Scientist: The target is the MGS-like domain of the carbamoyl phosphate synthase large chain from Xylella fastidiosa: IRAPQPGRAFVSVRDPDKKRVLPVVLALVERGFGVVATAGTYAWLQQNGVACEVVNKVAEGRPHVVDLIKNGEIVYIINTTEGRAAIADSFSIRREALQHCVTYSTTIAGAKALVNSLEFRGTGPVWSLQELHKELQV

The starting binder is a 119-residue nanobody: DVQLVESGGGLVQAGGSLRLSCAASGFTFEFANMYWGRQAPGKGREWVSGIYWRDGTTYYADSVKGRFTISRDNAKNTLYLQMNNLKPEDTALYYCARLIYGEPDSFYWGQGTQVTVSS

The predicted pose of the binder on its target:
């Protein structure tokens, strides 16, 4: 699996995976990635202090995640969704990701392993600790 | 429904001690970088201390090193600041804050608790 370069990562996870995906998303942010998520995952990430953008599922109308993939806006995908409707959306997303050579993870464990292998870019917790020596902007 | 509620402030004589608490709710506290800041009358807000969620690494402003101790209790969703050997210049409104990841200098701030140190 080719390691993605920093850009925007799409994250869509089923409810049982939401807590587990949070440290993976934090690791992505630390490595310079932006985050785009479907509404339920977006709400979870926002509630937990992750700046991210919301995107429609395919069934929710355009513009949606497949449009972003076609436009080259997505460089990495974490998608653990389930169910018949979610499987249909996942086929469209997976097909488009393959056509555009976008790295795709379907499990939290796989995503964690991949992200931990990426080059650290100094954003997130370590960079924020270095910021403690700067004056607050009022 | 995200909340940070500070408590434990008050009036204390110089050389005294106070323990501040920050009760957190509405988010997964154990994955949050947490900080204390303060604002003295007529001055800008300054950082006091921080604690990193992943390994518990702590940081302190030079003016409070050796006197203040930050800690957290993830089971109680509570952040603490133990303040010892207080000085009049420590008089300020003390706030806890949660980092917002992915944006520089972005934090969710509590309402604050007043600490007044008399000489």
């Amino acid at each position: 699996i080719r390691a993605p370069q920093p850009g925007r990562a799409f994250v869509s996870v089923r409810d049982p995976d939401k807590k587990r995906v949070l440290p993976v998303v934090l690791a992505l942010v630390e490595r310079g990635f932006g985050v785009v998520a479907t509404a339920g995952t977006y709400a979870w990430l926002q509630q937990n202090g992750v700046a991210c953008e919301v995107v429609n599922k395919v069934a929710e109308g355009r513009p949606h995640v497949v449009d972003l993939i076609k436009n080259g806006e997505i460089v990495y995908i974490i998608n653990t969704t389930e169910g018949r409707a979610a499987i249909a959306d996942s086929f469209s997303i997976r097909r488009e990701a393959l056509q555009h050579c976008v790295t795709y993870s379907t499990t939290i464990a796989g995503a964690k392993a991949l992200v931990n292998s990426l080059e650290f870019r100094g954003t997130g917790p370590v960079w924020s600790l270095q910021e403690l020596h700067k004056e607050l902007q009022v | 429904d995200v909340q940070l509620v500070e408590s434990g402030g008050g009036l204390v004589q110089a050389g005294g001690s106070l323990r501040l608490s920050c009760a957190a709710s509405g988010f997964t506290f154990e994955f949050a970088n947490m900080y204390w800041g303060r604002q003295a009358p007529g001055k800008g807000r300054e950082w006091v201390s921080g604690i990193y969620w992943r390994d518990g690494t702590t940081y302190y402003a030079d003016s409070v090193k050796g006197r203040f101790t930050i800690s957290r209790d993830n089971a109680k969703n509570t952040l603490y600041l133990q303040m010892n050997n207080l000085k009049p210049e420590d008089t300020a409104l003390y706030y806890c804050a949660r980092l917002i990841y992915g944006e520089p200098d972005s934090f969710y701030w509590g309402q604050g608790t007043q600490v007044t140190v008399s000489s």

Which site are we considering?

Colleague: With each chain numbered sequentially, not by an antibody scheme, it includes the target's helical Leu22, Leu26, Glu30, Trp44 and Asn48, loops around Gly49 and Trp127, and a helix bearing Leu129, Leu132, Glu135 and Leu136. All structures and binding changes here are computed, not measured. The starting nanobody has no reliable pose, so its contacts are unknown. It is our first incumbent, the best design so far, on which each variant is built.

Scientist: Take Tyr52Arg/Arg54Lys/Asp105Pro, in the nanobody's CDR2 and CDR3 binding loops. Is this variant predicted to retain less affinity than the incumbent?

Colleague: Yes, it retains less. Its pose is also uncertain, and none of the swaps can be blamed individually.

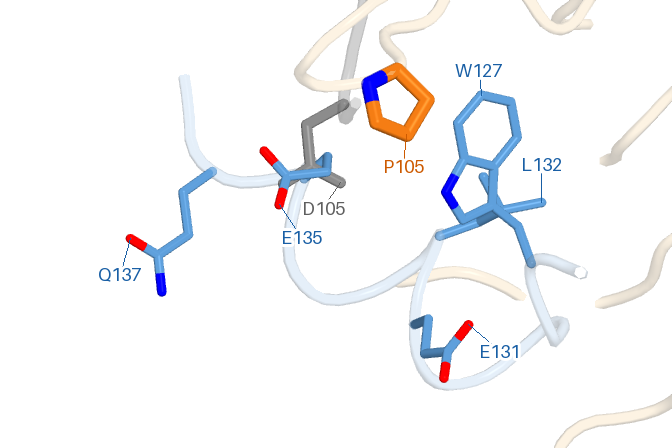
Asp105Pro, with the old side chain gray, the new one orange, and target residues including Trp127, Leu132 and Glu135 blue. Dashes in these pictures mark polar contacts in a single prediction; the text goes by what most predictions agree on, which may be fewer bonds.

Scientist: What is the expected affinity change for Ile100Tyr, in CDR3?

Colleague: None to speak of. With an aromatic ring replacing the branched side chain, the pose remains unresolved, and the incumbent stays.

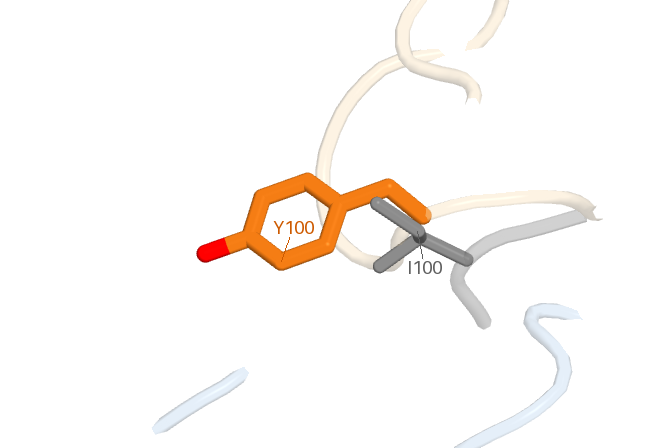
Ile100Tyr, with the old binder laid onto the new pose and no target residue close enough to draw.

Scientist: Briefly, what should Gly50Leu, in CDR2, do to binding?

Colleague: It is expected to diminish binding. Leucine may crowd a spot where glycine fits, though there is no dependable pose to confirm that.

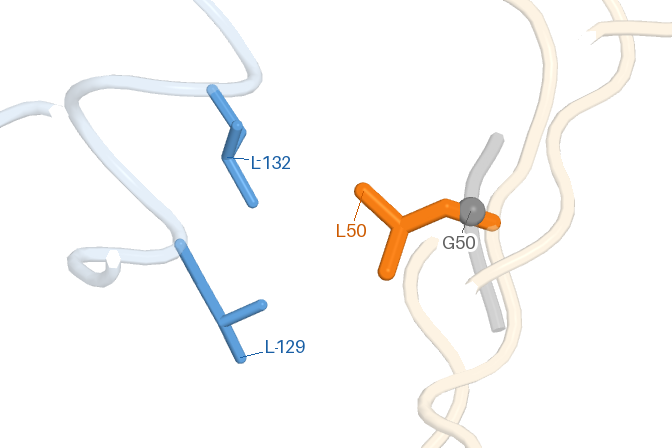
Gly50Leu with target Leu129 and Leu132.

Scientist: Does Arg98Thr/Ile100Lys/Asp105Asn, all in CDR3, retain less predicted affinity?

Colleague: Yes, it retains less. The swaps redistribute the loop's charges, but no trustworthy contacts explain the loss.

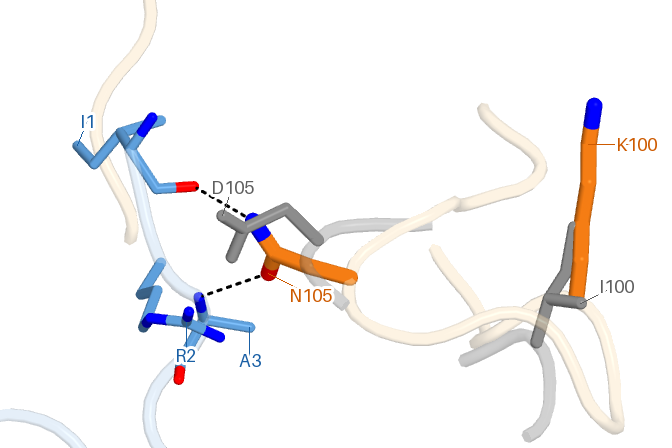
Asp105Asn and Ile100Lys, old binder overlaid on the new pose, with target Ile1, Arg2 and Ala3.

Scientist: What affinity change is expected for Tyr52Leu?

Colleague: Essentially none. CDR2 gives up a ring and a hydroxyl, and the nanobody's placement stays unclear.

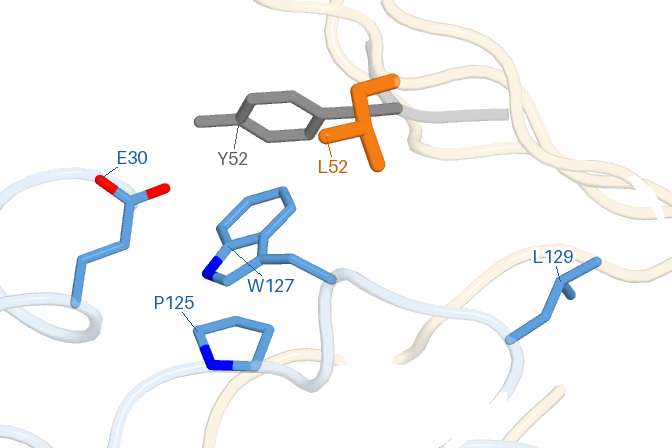
Tyr52Leu with target Glu30, Pro125, Trp127 and Leu129.

Scientist: In short, what is the expected effect of Asp105Val?

Colleague: No real effect. Removing this CDR3 charge does not settle the pose, and the starting design remains the incumbent.

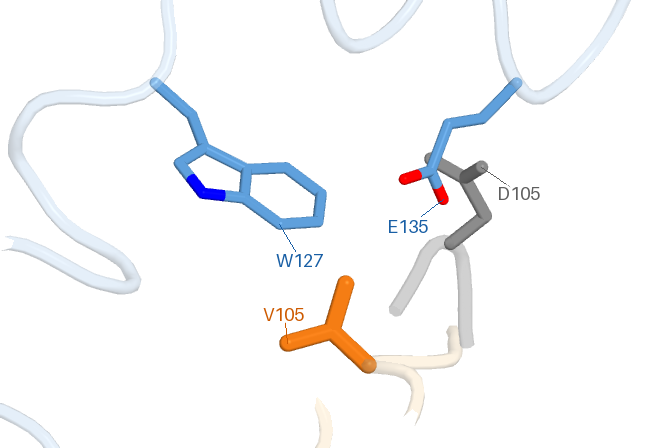
Asp105Val, old binder overlaid, with target Trp127 and Glu135.

Scientist: Is Leu99His, in CDR3, predicted to hold less affinity?

Colleague: Yes, less. A polar ring replaces a hydrophobic side chain, but without a credible pose the cause is unknown.

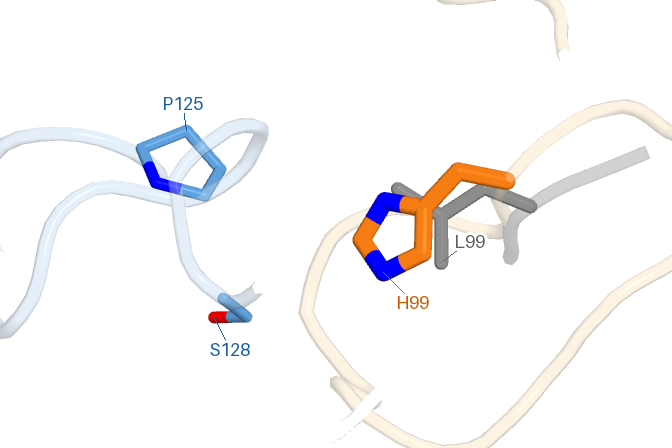
Leu99His with target Pro125 and Ser128.

Scientist: What is the expected affinity change for Thr28Ile, in CDR1?

Colleague: An increase, and this variant becomes the incumbent. A defined pose appears, with Ile28 against target Lys19, Leu22, Trp44 and Asn48, and its backbone hydrogen-bonded to that asparagine. Isoleucine probably suits the leucine and tryptophan better than threonine's hydroxyl does, giving CDR1 a hydrophobic anchor.

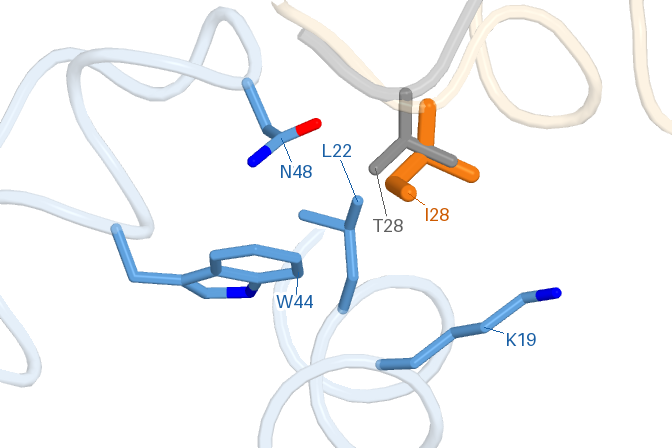
Thr28Ile with target Lys19, Leu22, Trp44 and Asn48.

Scientist: Ile28Glu replaces that residue beside target Leu22 and Trp44. What is the short answer on binding?

Colleague: It is expected to diminish binding greatly. The pose becomes uncertain again, plausibly because burying a charge on that hydrophobic patch is costly. Ile28 stays.

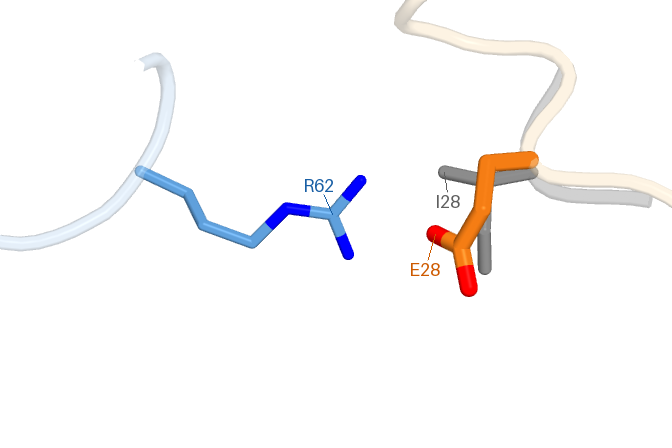
Ile28Glu, old binder overlaid, with target Arg62.

Scientist: Does the CDR3 variant Leu99Gly/Asp105Pro/Phe107Tyr retain less affinity than the incumbent?

Colleague: Beforehand, Leu99 grazes target Gly49, Asp105 lies near the like-charged target Glu135, and Phe107 rests on target Leu132. The prediction is no, it holds more, so all three swaps carry forward. Gly99 still grazes Gly49, Pro105 brushes Glu135, and Tyr107 lightly touches target Trp127, Leu132 and Glu135. Some contacts disappear, including binder Glu30's salt bridge to target Lys19. Relief of charge repulsion may help, as may a reshaped loop, but no swap is tested alone.

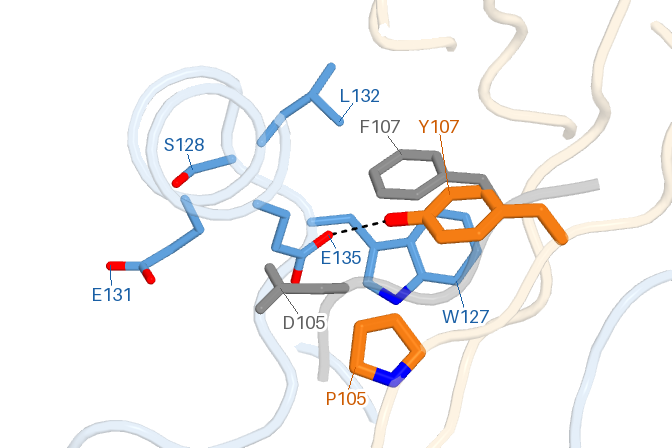
Phe107Tyr and Asp105Pro with target Trp127, Leu132 and Glu135.

Scientist: Tyr59, in CDR2, has no lasting target contact. What affinity change is expected for Tyr59Ile?

Colleague: A large decrease. Ile59 meets target Trp127 and Glu131, but the nanobody shifts and its Trp53 leaves target Pro23. The new contacts may come at the expense of a better overall fit.

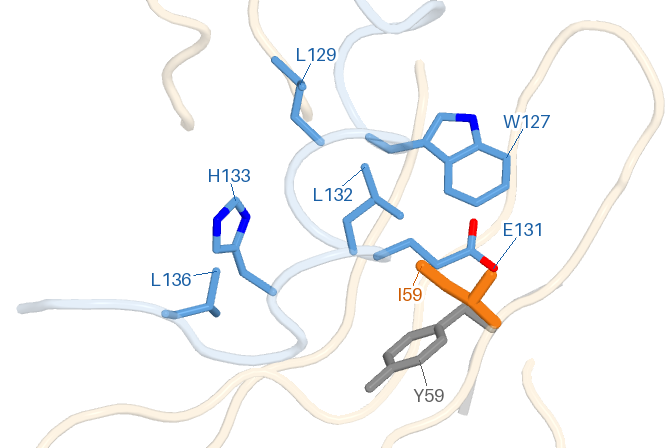
Tyr59Ile with target Trp127, Leu129, Glu131 and Leu132.

Scientist: Binder Tyr52 hydrogen-bonds to target Glu30. In brief, what should Tyr52Arg alone do?

Colleague: It is expected to diminish binding. Arg52 lies against target Pro125 and Trp127 instead of pairing with the glutamate, and binder Phe31 loses target Lys19. An opposite charge apparently cannot replace a well-placed hydrogen bond here.

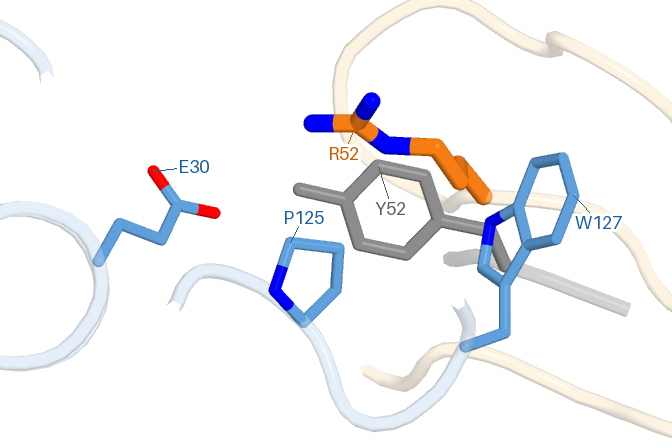
Tyr52Arg with target Glu30, Pro125 and Trp127.

Scientist: Asn33, in CDR1, only skims target Trp127. Does Asn33Thr retain less predicted affinity?

Colleague: Yes, it retains less. Binder Thr33 and Tyr35 settle against target Pro125, but the pose moves and binder Arg54 loses its salt bridge to target Glu30. That bridge may be worth more than the added packing.

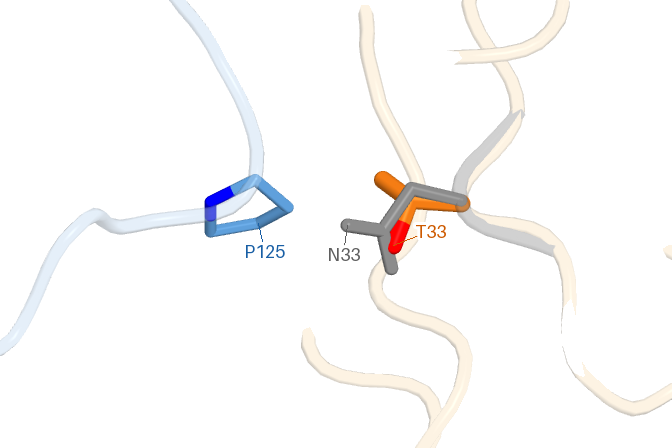
Asn33Thr, old binder overlaid, with target Pro125.

Scientist: Binder Gly50 makes no consistent contact. What is the expected affinity change for Gly50Trp?

Colleague: A large decrease, and the pose is no longer reliable. Since leucine also does worse here, the position probably has little room for bulk.

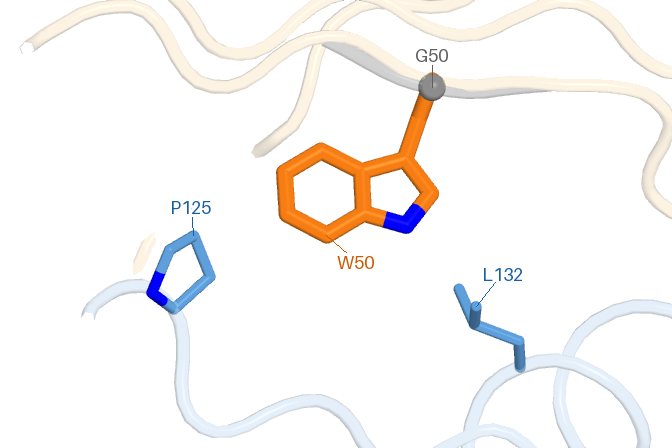
Gly50Trp, old binder overlaid, with target Pro125 and Leu132.

Scientist: Binder Ile100 sits against target Gly49. What should Ile100Ser do?

Colleague: It is expected to weaken binding sharply. Ser100 hardly reaches Gly49, the pose shifts, and neighbouring binder Tyr101 loses its packing with target Val29 and its hydrogen bond to target Glu30. Small, polar serine may be unable to brace CDR3 against the target loop.

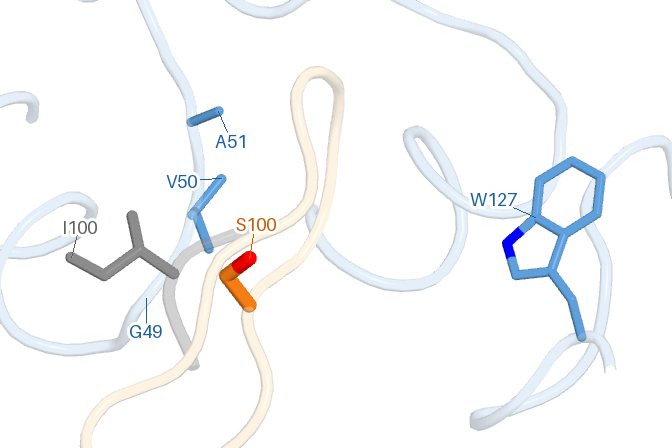
Ile100Ser with target Gly49, Val50, Ala51 and Trp127.

Scientist: The incumbent still has Tyr59, without a steady partner. What affinity change is expected for Tyr59Glu?

Colleague: An increase, making this the new incumbent. Glu59 lies against target Leu129, presumably through the nonpolar part of its side chain. Its charged tip may favor staying exposed, discouraging the shift seen with isoleucine. Binder Trp53 loses target Pro23 in both variants, so that loss cannot explain their difference.

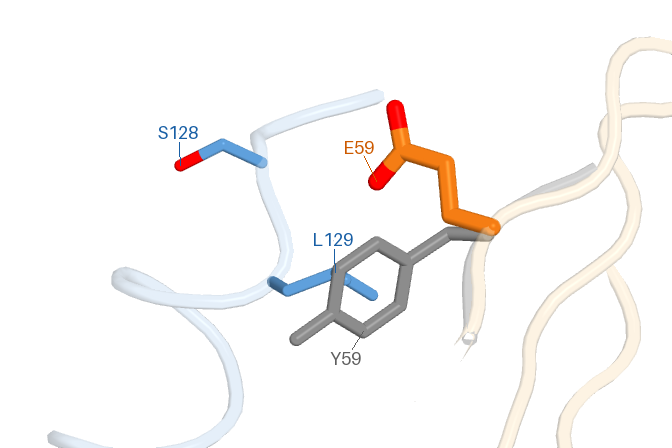
Tyr59Glu, old binder overlaid, with target Ser128 and Leu129.

Scientist: Binder Ile100 still rests on target Gly49. What is the short answer for Ile100Leu?

Colleague: It is expected to diminish binding. Leu100 only brushes Gly49. Despite gains elsewhere, binder Phe27, Ile28 and Arg45 lose their packing with target Asn48, Trp44 and Leu136, respectively. Leucine matches isoleucine in size but branches differently, so shape seems to matter in this pose.

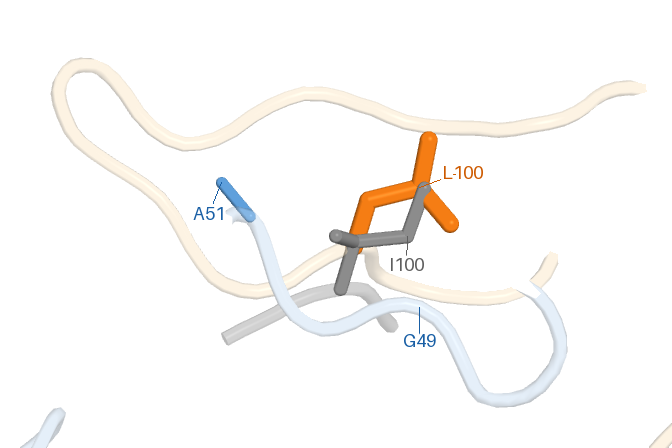
Ile100Leu with target Gly49 and Ala51.

Scientist: Binder Tyr52 now touches target Val126, Arg54 pairs with target Glu30, and Glu59 meets target Leu129. Is Tyr52Arg/Arg54Lys/Glu59Tyr predicted to retain less affinity?

Colleague: Yes, it retains less. Arg52 contacts target Trp127, and Tyr59 contacts target Trp127 and Leu129. Lys54 sits near the like-charged target Arg31 instead of forming the salt bridge, and binder Tyr101 loses its hydrogen bond to target Glu30. Poorer polar pairing is a plausible cause, though the swaps' shares cannot be separated.

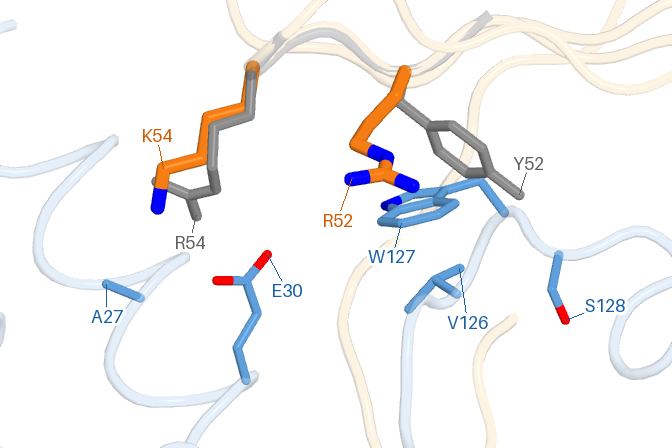
Arg54Lys and Tyr52Arg with target Glu30, Val126 and Trp127.

Scientist: With binder Tyr52 against target Val126, what affinity change is expected for Tyr52Arg alone on this incumbent?

Colleague: A decrease. Arg52 keeps the Val126 contact, and binder Glu30 gains a salt bridge to target Lys19. However, binder Tyr101 loses its hydrogen bond to target Glu30, and framework residues Arg45 and Trp109 leave target Leu136. Arginine seems to disturb the interface well beyond its own position.

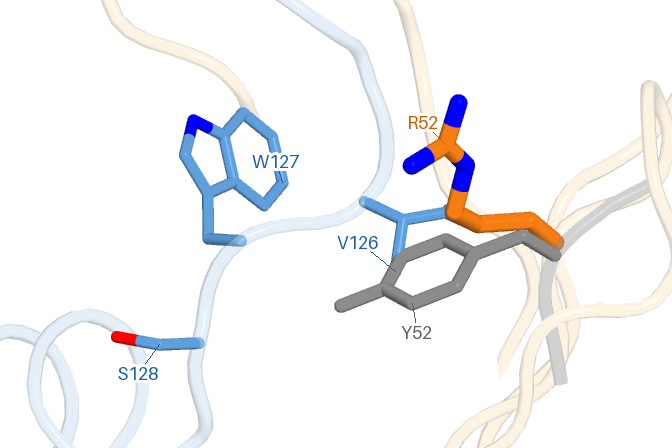
Tyr52Arg with target Val126, Trp127 and Ser128.

Scientist: Which design is best overall?

Colleague: The one carrying Thr28Ile/Tyr59Glu/Leu99Gly/Asp105Pro/Phe107Tyr. It is predicted to bind far better than the start, with moderate confidence in its interface. Its sequence is: DVQLVESGGGLVQAGGSLRLSCAASGFIFEFANMYWGRQAPGKGREWVSGIYWRDGTTEYADSVKGRFTISRDNAKNTLYLQMNNLKPEDTALYYCARGIYGEPPSYYWGQGTQVTVSS

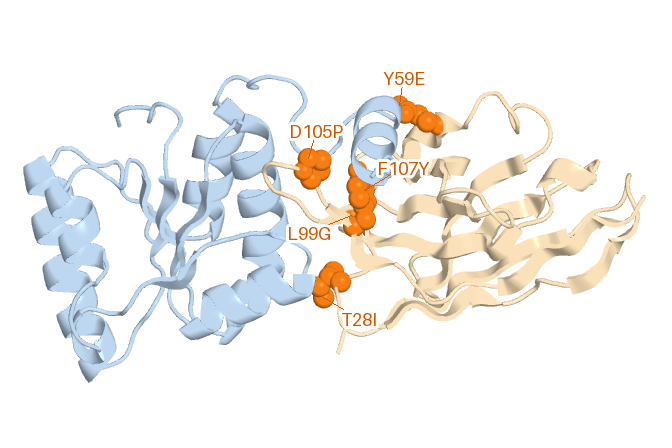
The whole final complex, with the target pale blue, the binder pale orange, and side chains that differ from the start as orange spheres.

Scientist: So what does this target want from a binder?

Colleague: The predictions favor hydrophobic packing on target Leu22 and Trp44 from isoleucine at binder position 28, supported by aromatic Phe31 on Leu22. In CDR3, they favor Ile100 against target Gly49, followed by Tyr101, which covers target Leu26, Val29 and Val126 and makes backbone hydrogen bonds with target Gly49 and Ala51. Target Glu30 takes a hydrogen bond from that tyrosine and a salt bridge from binder Arg54.

Along the target helix from Leu129 to Leu136, they favor Glu59 alongside the nanobody's aromatic Tyr35, Trp47 and Trp109. Binder Gly99, Pro105 and Tyr107 are favored as a set, which removes an acidic side chain from beside target Glu135.

On the binder, they disfavor glutamate at 28, threonine at 33, bulk at 50, arginine at 52, isoleucine at 59, and serine or leucine at 100. Several of those swaps add contacts while displacing others, so the predictions favor preserving the existing anchors over simply touching more of the target.